Antibody mutations against a FecR domain-containing protein

The target is a FecR domain-containing protein from Sphingosinicellaceae.

Target sequence: MASGPGLAGIATVKRVTGSAAIERNKKPLPVVAGTKLETGDLLSTGKDGRISVTFIDDSRFSVGPGSRIRLTRFDFDDATHKGTSNTQVEKGALAVVSGQIAHENPKGMTVQTPTSVLGVRGTRFVVTVK

Starting antibody Fv: VH: QVQLQQPGTDLVKPGASVKLSCKASGYTFTDYEVHWVKQRPGQGLEWIGNIYPEDGNINQNEKFKNKATLTVDKSSSTAYMHLSSLTSEDSAVYYCAINTMDDYYWGQGTTLTVSS VL: DIVMTQSQKFMSTSVGDRVSVTCKASQNVYIFLAWYQQKPGQSPKALIYSASLRFSGVPDRFTGSGSGTDFTLTISDVQSEDLTEYFCEQEDDVPRTFGGGTKLEIK

Predicted starting complex, target first:
Amino acid sequence: MASGPGLAGIATVKRVTGSAAIERNKKPLPVVAGTKLETGDLLSTGKDGRISVTFIDDSRFSVGPGSRIRLTRFDFDDATHKGTSNTQVEKGALAVVSGQIAHENPKGMTVQTPTSVLGVRGTRFVVTVK
Amino acid sequence: QVQLQQPGTDLVKPGASVKLSCKASGYTFTDYEVHWVKQRPGQGLEWIGNIYPEDGNINQNEKFKNKATLTVDKSSSTAYMHLSSLTSEDSAVYYCAINTMDDYYWGQGTTLTVSS
Amino acid sequence: DIVMTQSQKFMSTSVGDRVSVTCKASQNVYIFLAWYQQKPGQSPKALIYSASLRFSGVPDRFTGSGSGTDFTLTISDVQSEDLTEYFCEQEDDVPRTFGGGTKLEIK
Repeated sequence: MASGPGLAGIATVKRVTGSAAIERNKKPLPVVAGTKLETGDLLSTGKDGRISVTFIDDSRFSVGPGSRIRLTRFDFDDATHKGTSNTQVEKGALAVVSGQIAHENPKGMTVQTPTSVLGVRGTRFVVTVK
Repeated sequence: QVQLQQPGTDLVKPGASVKLSCKASGYTFTDYEVHWVKQRPGQGLEWIGNIYPEDGNINQNEKFKNKATLTVDKSSSTAYMHLSSLTSEDSAVYYCAINTMDDYYWGQGTTLTVSS
Repeated sequence: DIVMTQSQKFMSTSVGDRVSVTCKASQNVYIFLAWYQQKPGQSPKALIYSASLRFSGVPDRFTGSGSGTDFTLTISDVQSEDLTEYFCEQEDDVPRTFGGGTKLEIK
């Protein structure tokens, strides 16, 4: 069975430990394994929190303790594997395993920090702020 | 039904040690950190630390670094807190708790009395 | 350590009233704030997490608001069983810390 556009979300939460939250339109939402994420969502963790996420292009995010991560843009065409992904790391740590967007075009996936814009740094990389 | 079972009371002498238990049931024990909290009359609640049963990872309040040691036994779904070198300041109710998205579940607490 | 201050140790109210319990953090804790109710002789019962999300089974008359350093638990249409003690807890930093509590009493 094919997943259609009616199954909203660009990513799925796979695991949550410790203090974690999702904010959408400046309002908190419950976060558990299976929670569907949308463009614009803010993922945040306290100092004992972690969140694991798998995107529809098979990229994976691991959000470390004390983090604030905004999913600013994500567009992906499942048929062609073309798309763009932009993520803002406001603080904390983000570990990334690249997916099909980056495989098709490494410049299609970017991570922003307060001081820089980073492109894909191989198959696996970590971004730390502060 | 999620339950955290703690013995109701324990009486110990100053200078001794005690191992408090928290038996979990009604959920997958390795899914959630077990938190320990101290409550003395009139003193409110003090977070001691937590332990993640899956991998044994511990976050602990520095005030309790040399007082409390947190462990788990996965096979019995039981969390333990070992308190050493007991004094009257250690007399309190000690709770274990887990934080799930459905509820924060608390044990009924163990009242520890340290007296000569 | 983040200090959580509940400046009102006691508050008088009447059944049917609206009352607000406040909690102030010594530094930004974002939305990582929980509210608890504790009746004498019982363990704490969580009401609110992430500053404003109500746990299932908690009556709609309990609402949480705020972010950053200033948080409020509002109880509308106070019931007699609500006349007990309330604590906030920050969950942002280690160690997690609790407020000193606010006891609601009959006016």

The site combines target strand residues, including R15, T17, A21, E23 and R68, with loops carrying G18, S19, P28 to P30, V32 and G46 to D48. Numbering runs sequentially along each chain. All structures and binding effects here are computed estimates, not measurements. Each mutant is built on the incumbent, the best design so far, and compared with it.

1. Q: Is it correct to say that light S52D is predicted to outperform the incumbent? A: No, it underperforms badly. The CDR-L2 serine only grazes target P28, and the mutant has no reliable docked structure. So faint a contact hardly explains the loss, though charge may be unwelcome beside the nonpolar proline.

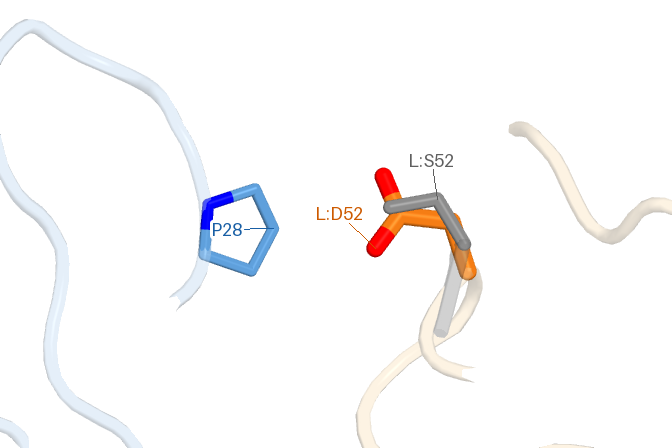
Light S52D near target P28, with the old side chain gray, the new one orange and target residues blue. Only one of the repeated predictions is pictured each time, with dashes for its possible hydrogen bonds; a bond that most other predictions lack is treated as absent in the text.

2. Q: Weaker or stronger: the binder with light D93Q? A: Much weaker, by prediction. The CDR-L3 aspartate forms a salt bridge with target K47, while the mutant cannot be placed with confidence. Glutamine is polar but neutral, so the charge itself probably matters.

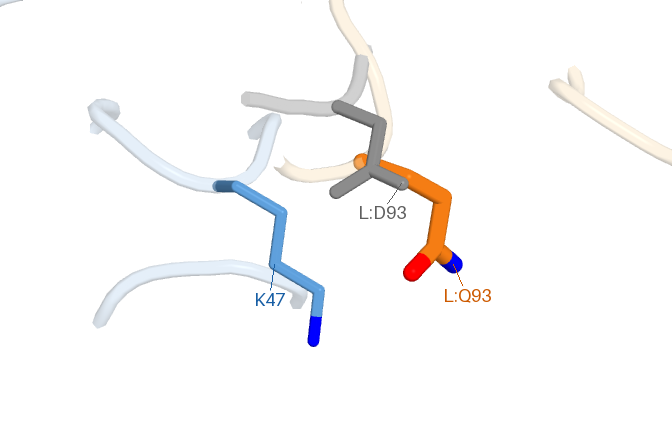
Light D93Q with target K47.

3. Q: Does heavy N50Y outperform the incumbent in modelled binding? A: No, it falls far behind. The CDR-H2 asparagine hydrogen-bonds to target D48; with tyrosine, no trustworthy complex emerges. The long ring probably cannot put its hydroxyl where the compact amide sits.

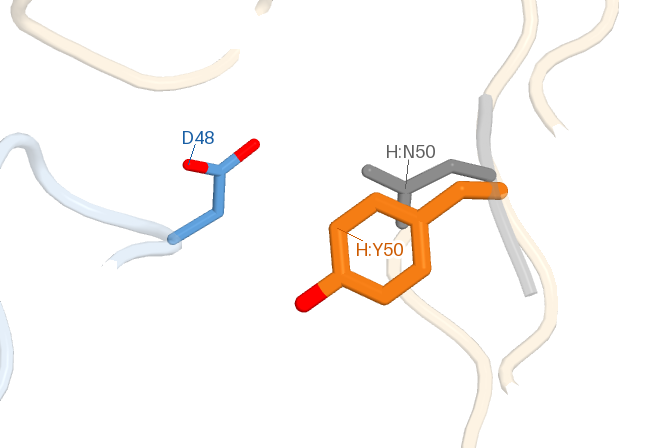
Heavy N50Y, laid onto the incumbent's pose, with target D48.

4. Q: Should we expect light E91M to beat the incumbent? A: Yes, by a wide margin, and it becomes the incumbent. Both residues hydrogen-bond to target S19 through their backbone, so the contacts do not explain the gain. Possibly methionine avoids the cost of burying a carboxylate that has no charged partner on the target.

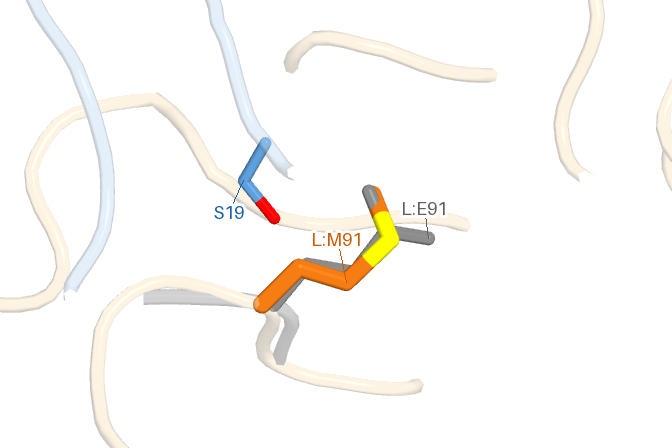
Light E91M with target S19.

5. Q: Weaker or stronger: the binder with light V94D? A: Far weaker, as computed. Valine rests against target K47, and the mutant's placement is uncertain. An acid might seem to suit a lysine, but valine presumably offers a nonpolar surface, and target D48 next door could repel the new charge.

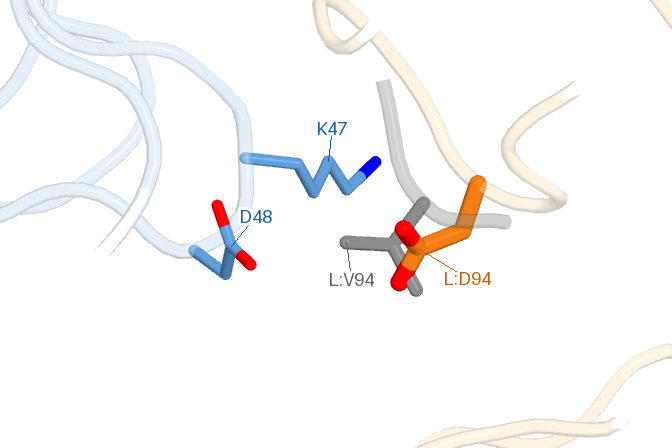
Light V94D with target K47 and D48.

6. Q: Does light V94S outperform the incumbent in the predictions? A: No, it does far worse. Serine replaces the valine lying against target K47, and again no dependable complex results. Since a neutral residue also fares badly, repulsion cannot be the whole story; the likely shared cause is lost nonpolar packing.

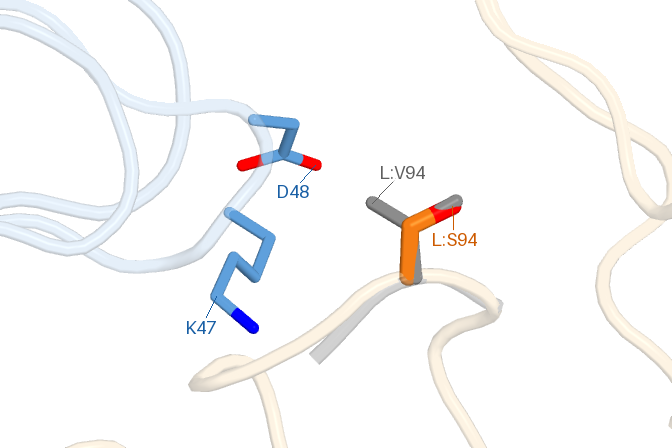
Light V94S, laid onto the incumbent's pose, with target K47 and D48.

7. Q: Is it correct to say that heavy N50G improves predicted binding? A: No, it worsens it greatly. Glycine has no side chain to hydrogen-bond with target D48, and the docking becomes unreliable. With both larger and smaller replacements faring poorly, asparagine's reach and hydrogen bond appear to be what counts.

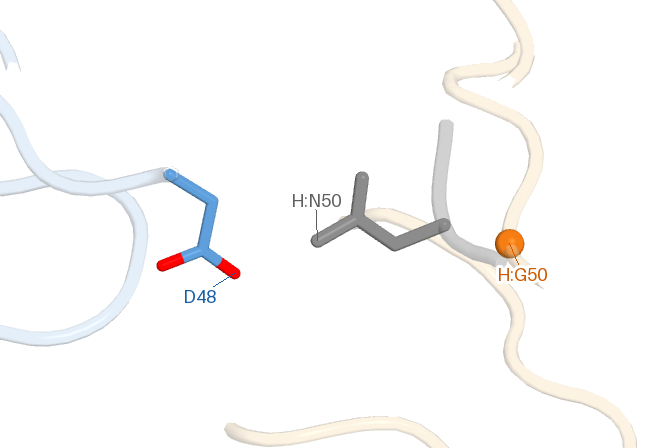
Heavy N50G with target D48.

8. Q: Weaker or stronger: the binder with light R96Q? A: The prediction is much weaker. Arginine hydrogen-bonds to target S19 and forms a salt bridge with target D48, linking neighbouring loops. The mutant finds no convincing orientation, plausibly because glutamine is shorter and uncharged.

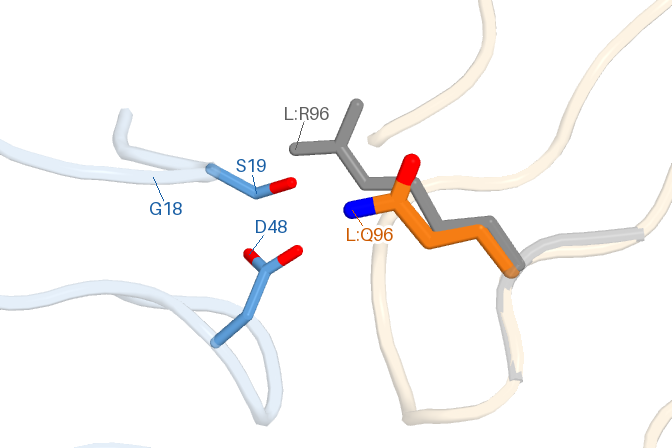
Light R96Q, laid onto the incumbent's pose, with target G18, S19 and D48.

9. Q: Does heavy M101K outperform the incumbent in computed binding? A: Yes, clearly, and it takes over as incumbent. In CDR-H3, lysine lies against target V32 as methionine does, presumably using its hydrocarbon stem. Elsewhere, heavy Y52 loses its hydrogen bond to target R15. These contacts leave the improvement unexplained.

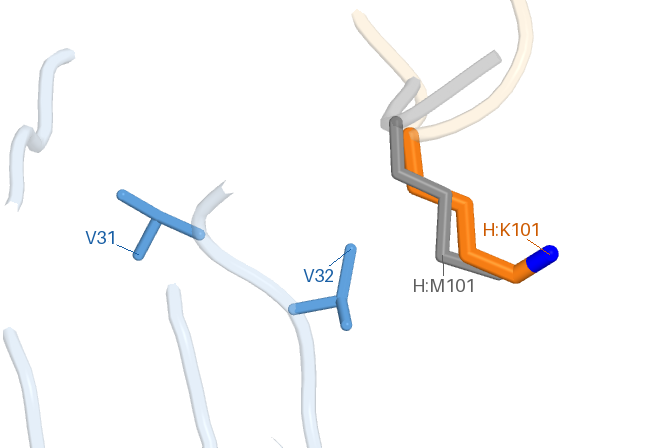
Heavy M101K with target V31 and V32.

10. Q: Is light Y30D expected to outperform the incumbent? A: No, it underperforms heavily. The CDR-L1 tyrosine packs against target R68. Aspartate forms a salt bridge with that arginine but also sits close to the negative target E23. Repulsion and lost ring packing probably outweigh both the bridge and the restored hydrogen bond from heavy Y52 to target R15.

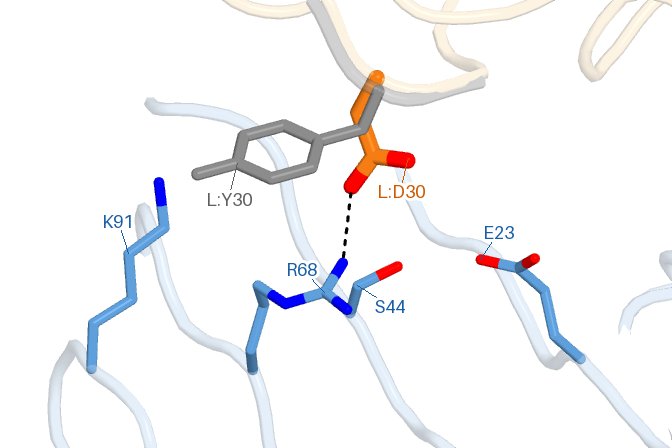
Light Y30D with target E23, S44, R68 and K91.

11. Q: Weaker or stronger: the binder with light F32M? A: Neither, by prediction, so the incumbent stays. Phenylalanine covers target S19 to A21 and S44 to G46. Methionine reaches only target S19, A20 and T45, and light R96 loses its hydrogen bond to target S19. The ring's broad footprint apparently contributes less than its size suggests.

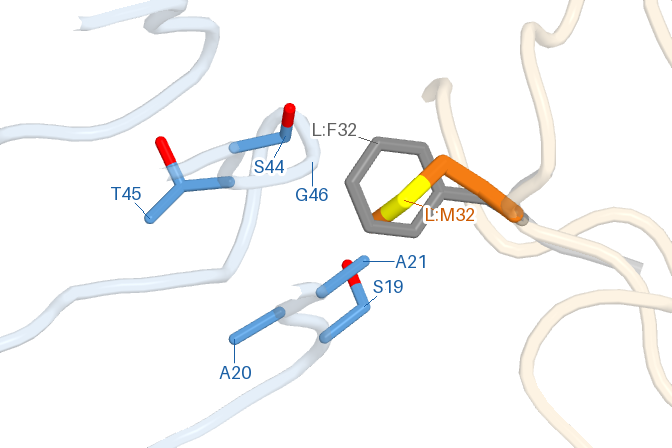
Light F32M with target S19, A20, A21, S44, T45 and G46.

12. Q: Does heavy Y52E outperform the incumbent as modelled? A: No, they perform alike, and tyrosine stays. It touches target T17 and hydrogen-bonds to the backbone of target D48. Glutamate keeps the T17 contact and trades the hydrogen bond for a salt bridge with target R50, seemingly an even exchange.

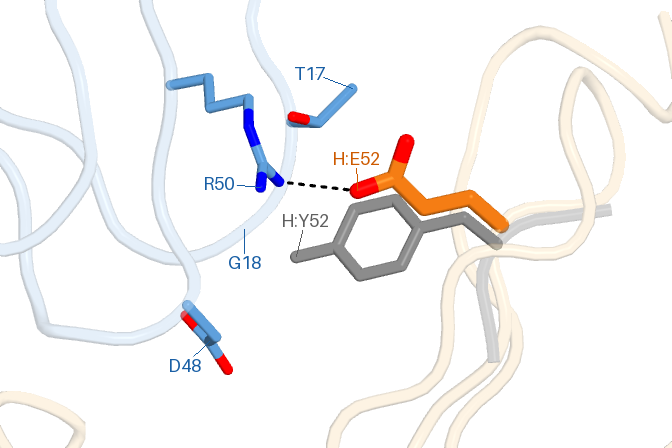
Heavy Y52E with target T17, G18, D48 and R50.

13. Q: Is it correct to say that heavy E54R is the stronger predicted binder? A: No, it is far weaker. Glutamate forms a salt bridge with target R15. Arginine packs against R15 but brings positive charges together. That reversal likely drives the loss, despite a new contact between heavy E33 and target T17.

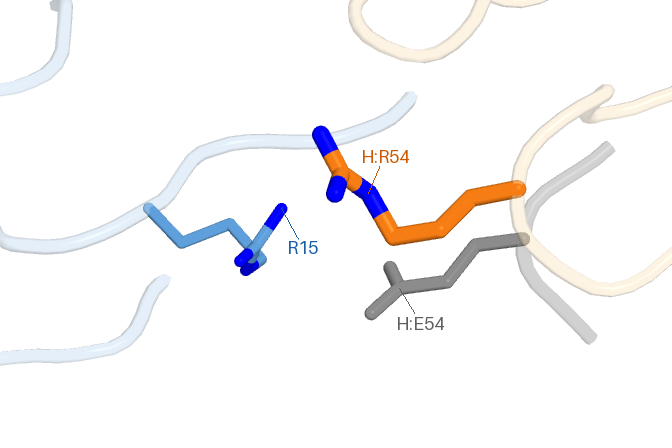
Heavy E54R with target R15.

14. Q: Weaker or stronger: the binder with light D92G? A: Neither, as computed, and aspartate is retained. Both residues make a backbone-to-backbone hydrogen bond with target K47, which probably makes the side chain dispensable. Nearby, light M91 gains packing against target S19, while light R96 loses its hydrogen bond to that serine.

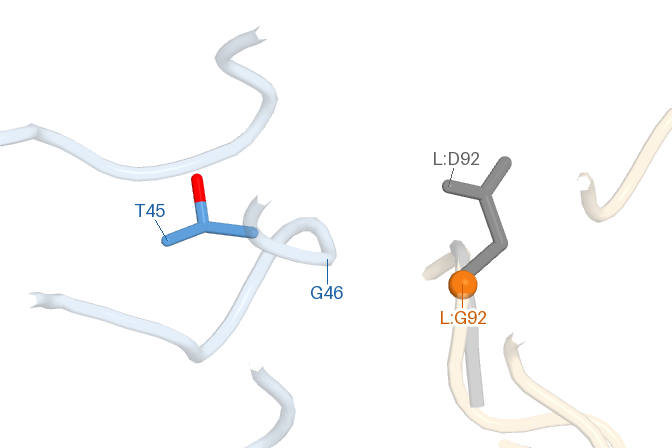
Light D92G with target T45 and G46.

15. Q: Does light L53V outperform the incumbent in predicted binding? A: No, it underperforms. Leucine spans target P28, L29 and P30, whereas valine reaches only P28. Light I31 also picks up P28, but evidently does not compensate. This nonpolar stretch seems to reward leucine's extra length.

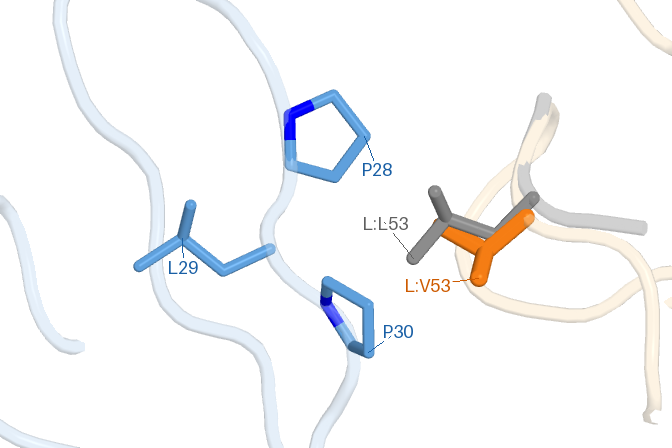
Light L53V with target P28, L29 and P30.

16. Q: Should we expect light F32Q to beat the incumbent? A: No, performance is on par, and phenylalanine remains. Of the ring's patch on the target, glutamine touches only A20, and light R96 again loses its hydrogen bond to target S19. Together with methionine, this suggests that the position needs neither an aromatic ring nor a strictly nonpolar side chain.

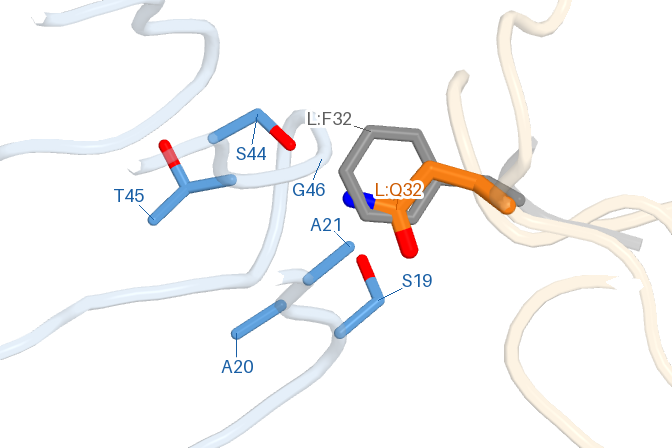
Light F32Q with target S19, A20, A21, S44, T45 and G46.

The best design carries light E91M + heavy M101K. It is predicted to bind far better than the starting antibody, with a confidently modelled interface.

Final sequence: VH: QVQLQQPGTDLVKPGASVKLSCKASGYTFTDYEVHWVKQRPGQGLEWIGNIYPEDGNINQNEKFKNKATLTVDKSSSTAYMHLSSLTSEDSAVYYCAINTKDDYYWGQGTTLTVSS VL: DIVMTQSQKFMSTSVGDRVSVTCKASQNVYIFLAWYQQKPGQSPKALIYSASLRFSGVPDRFTGSGSGTDFTLTISDVQSEDLTEYFCEQMDDVPRTFGGGTKLEIK

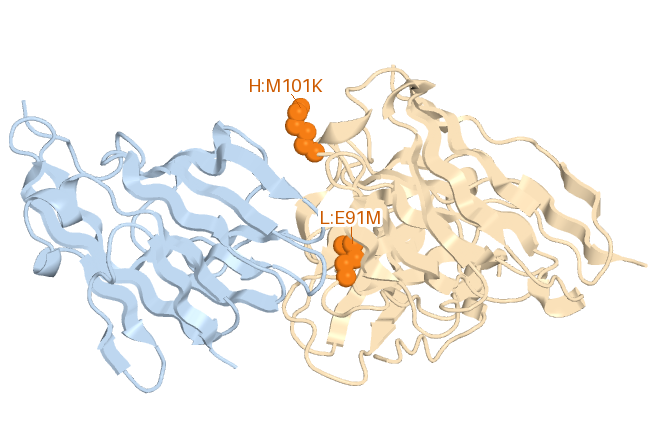
The final complex, with the target pale blue, the binder pale orange and side chains that differ from the start as orange spheres.

So what does this target want? The predictions favor close complementarity around target K47 and D48: an acid at light 93 and nonpolar valine at light 94 for the lysine, with arginine at light 96 and asparagine at heavy 50 for the aspartate. They also favor an acid at heavy 54 facing target R15, tyrosine at light 30 against target R68, and leucine at light 53 across target P28 to P30. Methionine is preferred to glutamate at light 91, and lysine to methionine at heavy 101. Light 32, light 92 and heavy 52 tolerate the replacements tried.

The predictions argue against aspartate at light 30, 52 or 94, a positive charge facing target R15, shortening light 53, and disturbing the side chains that hold target K47 and D48.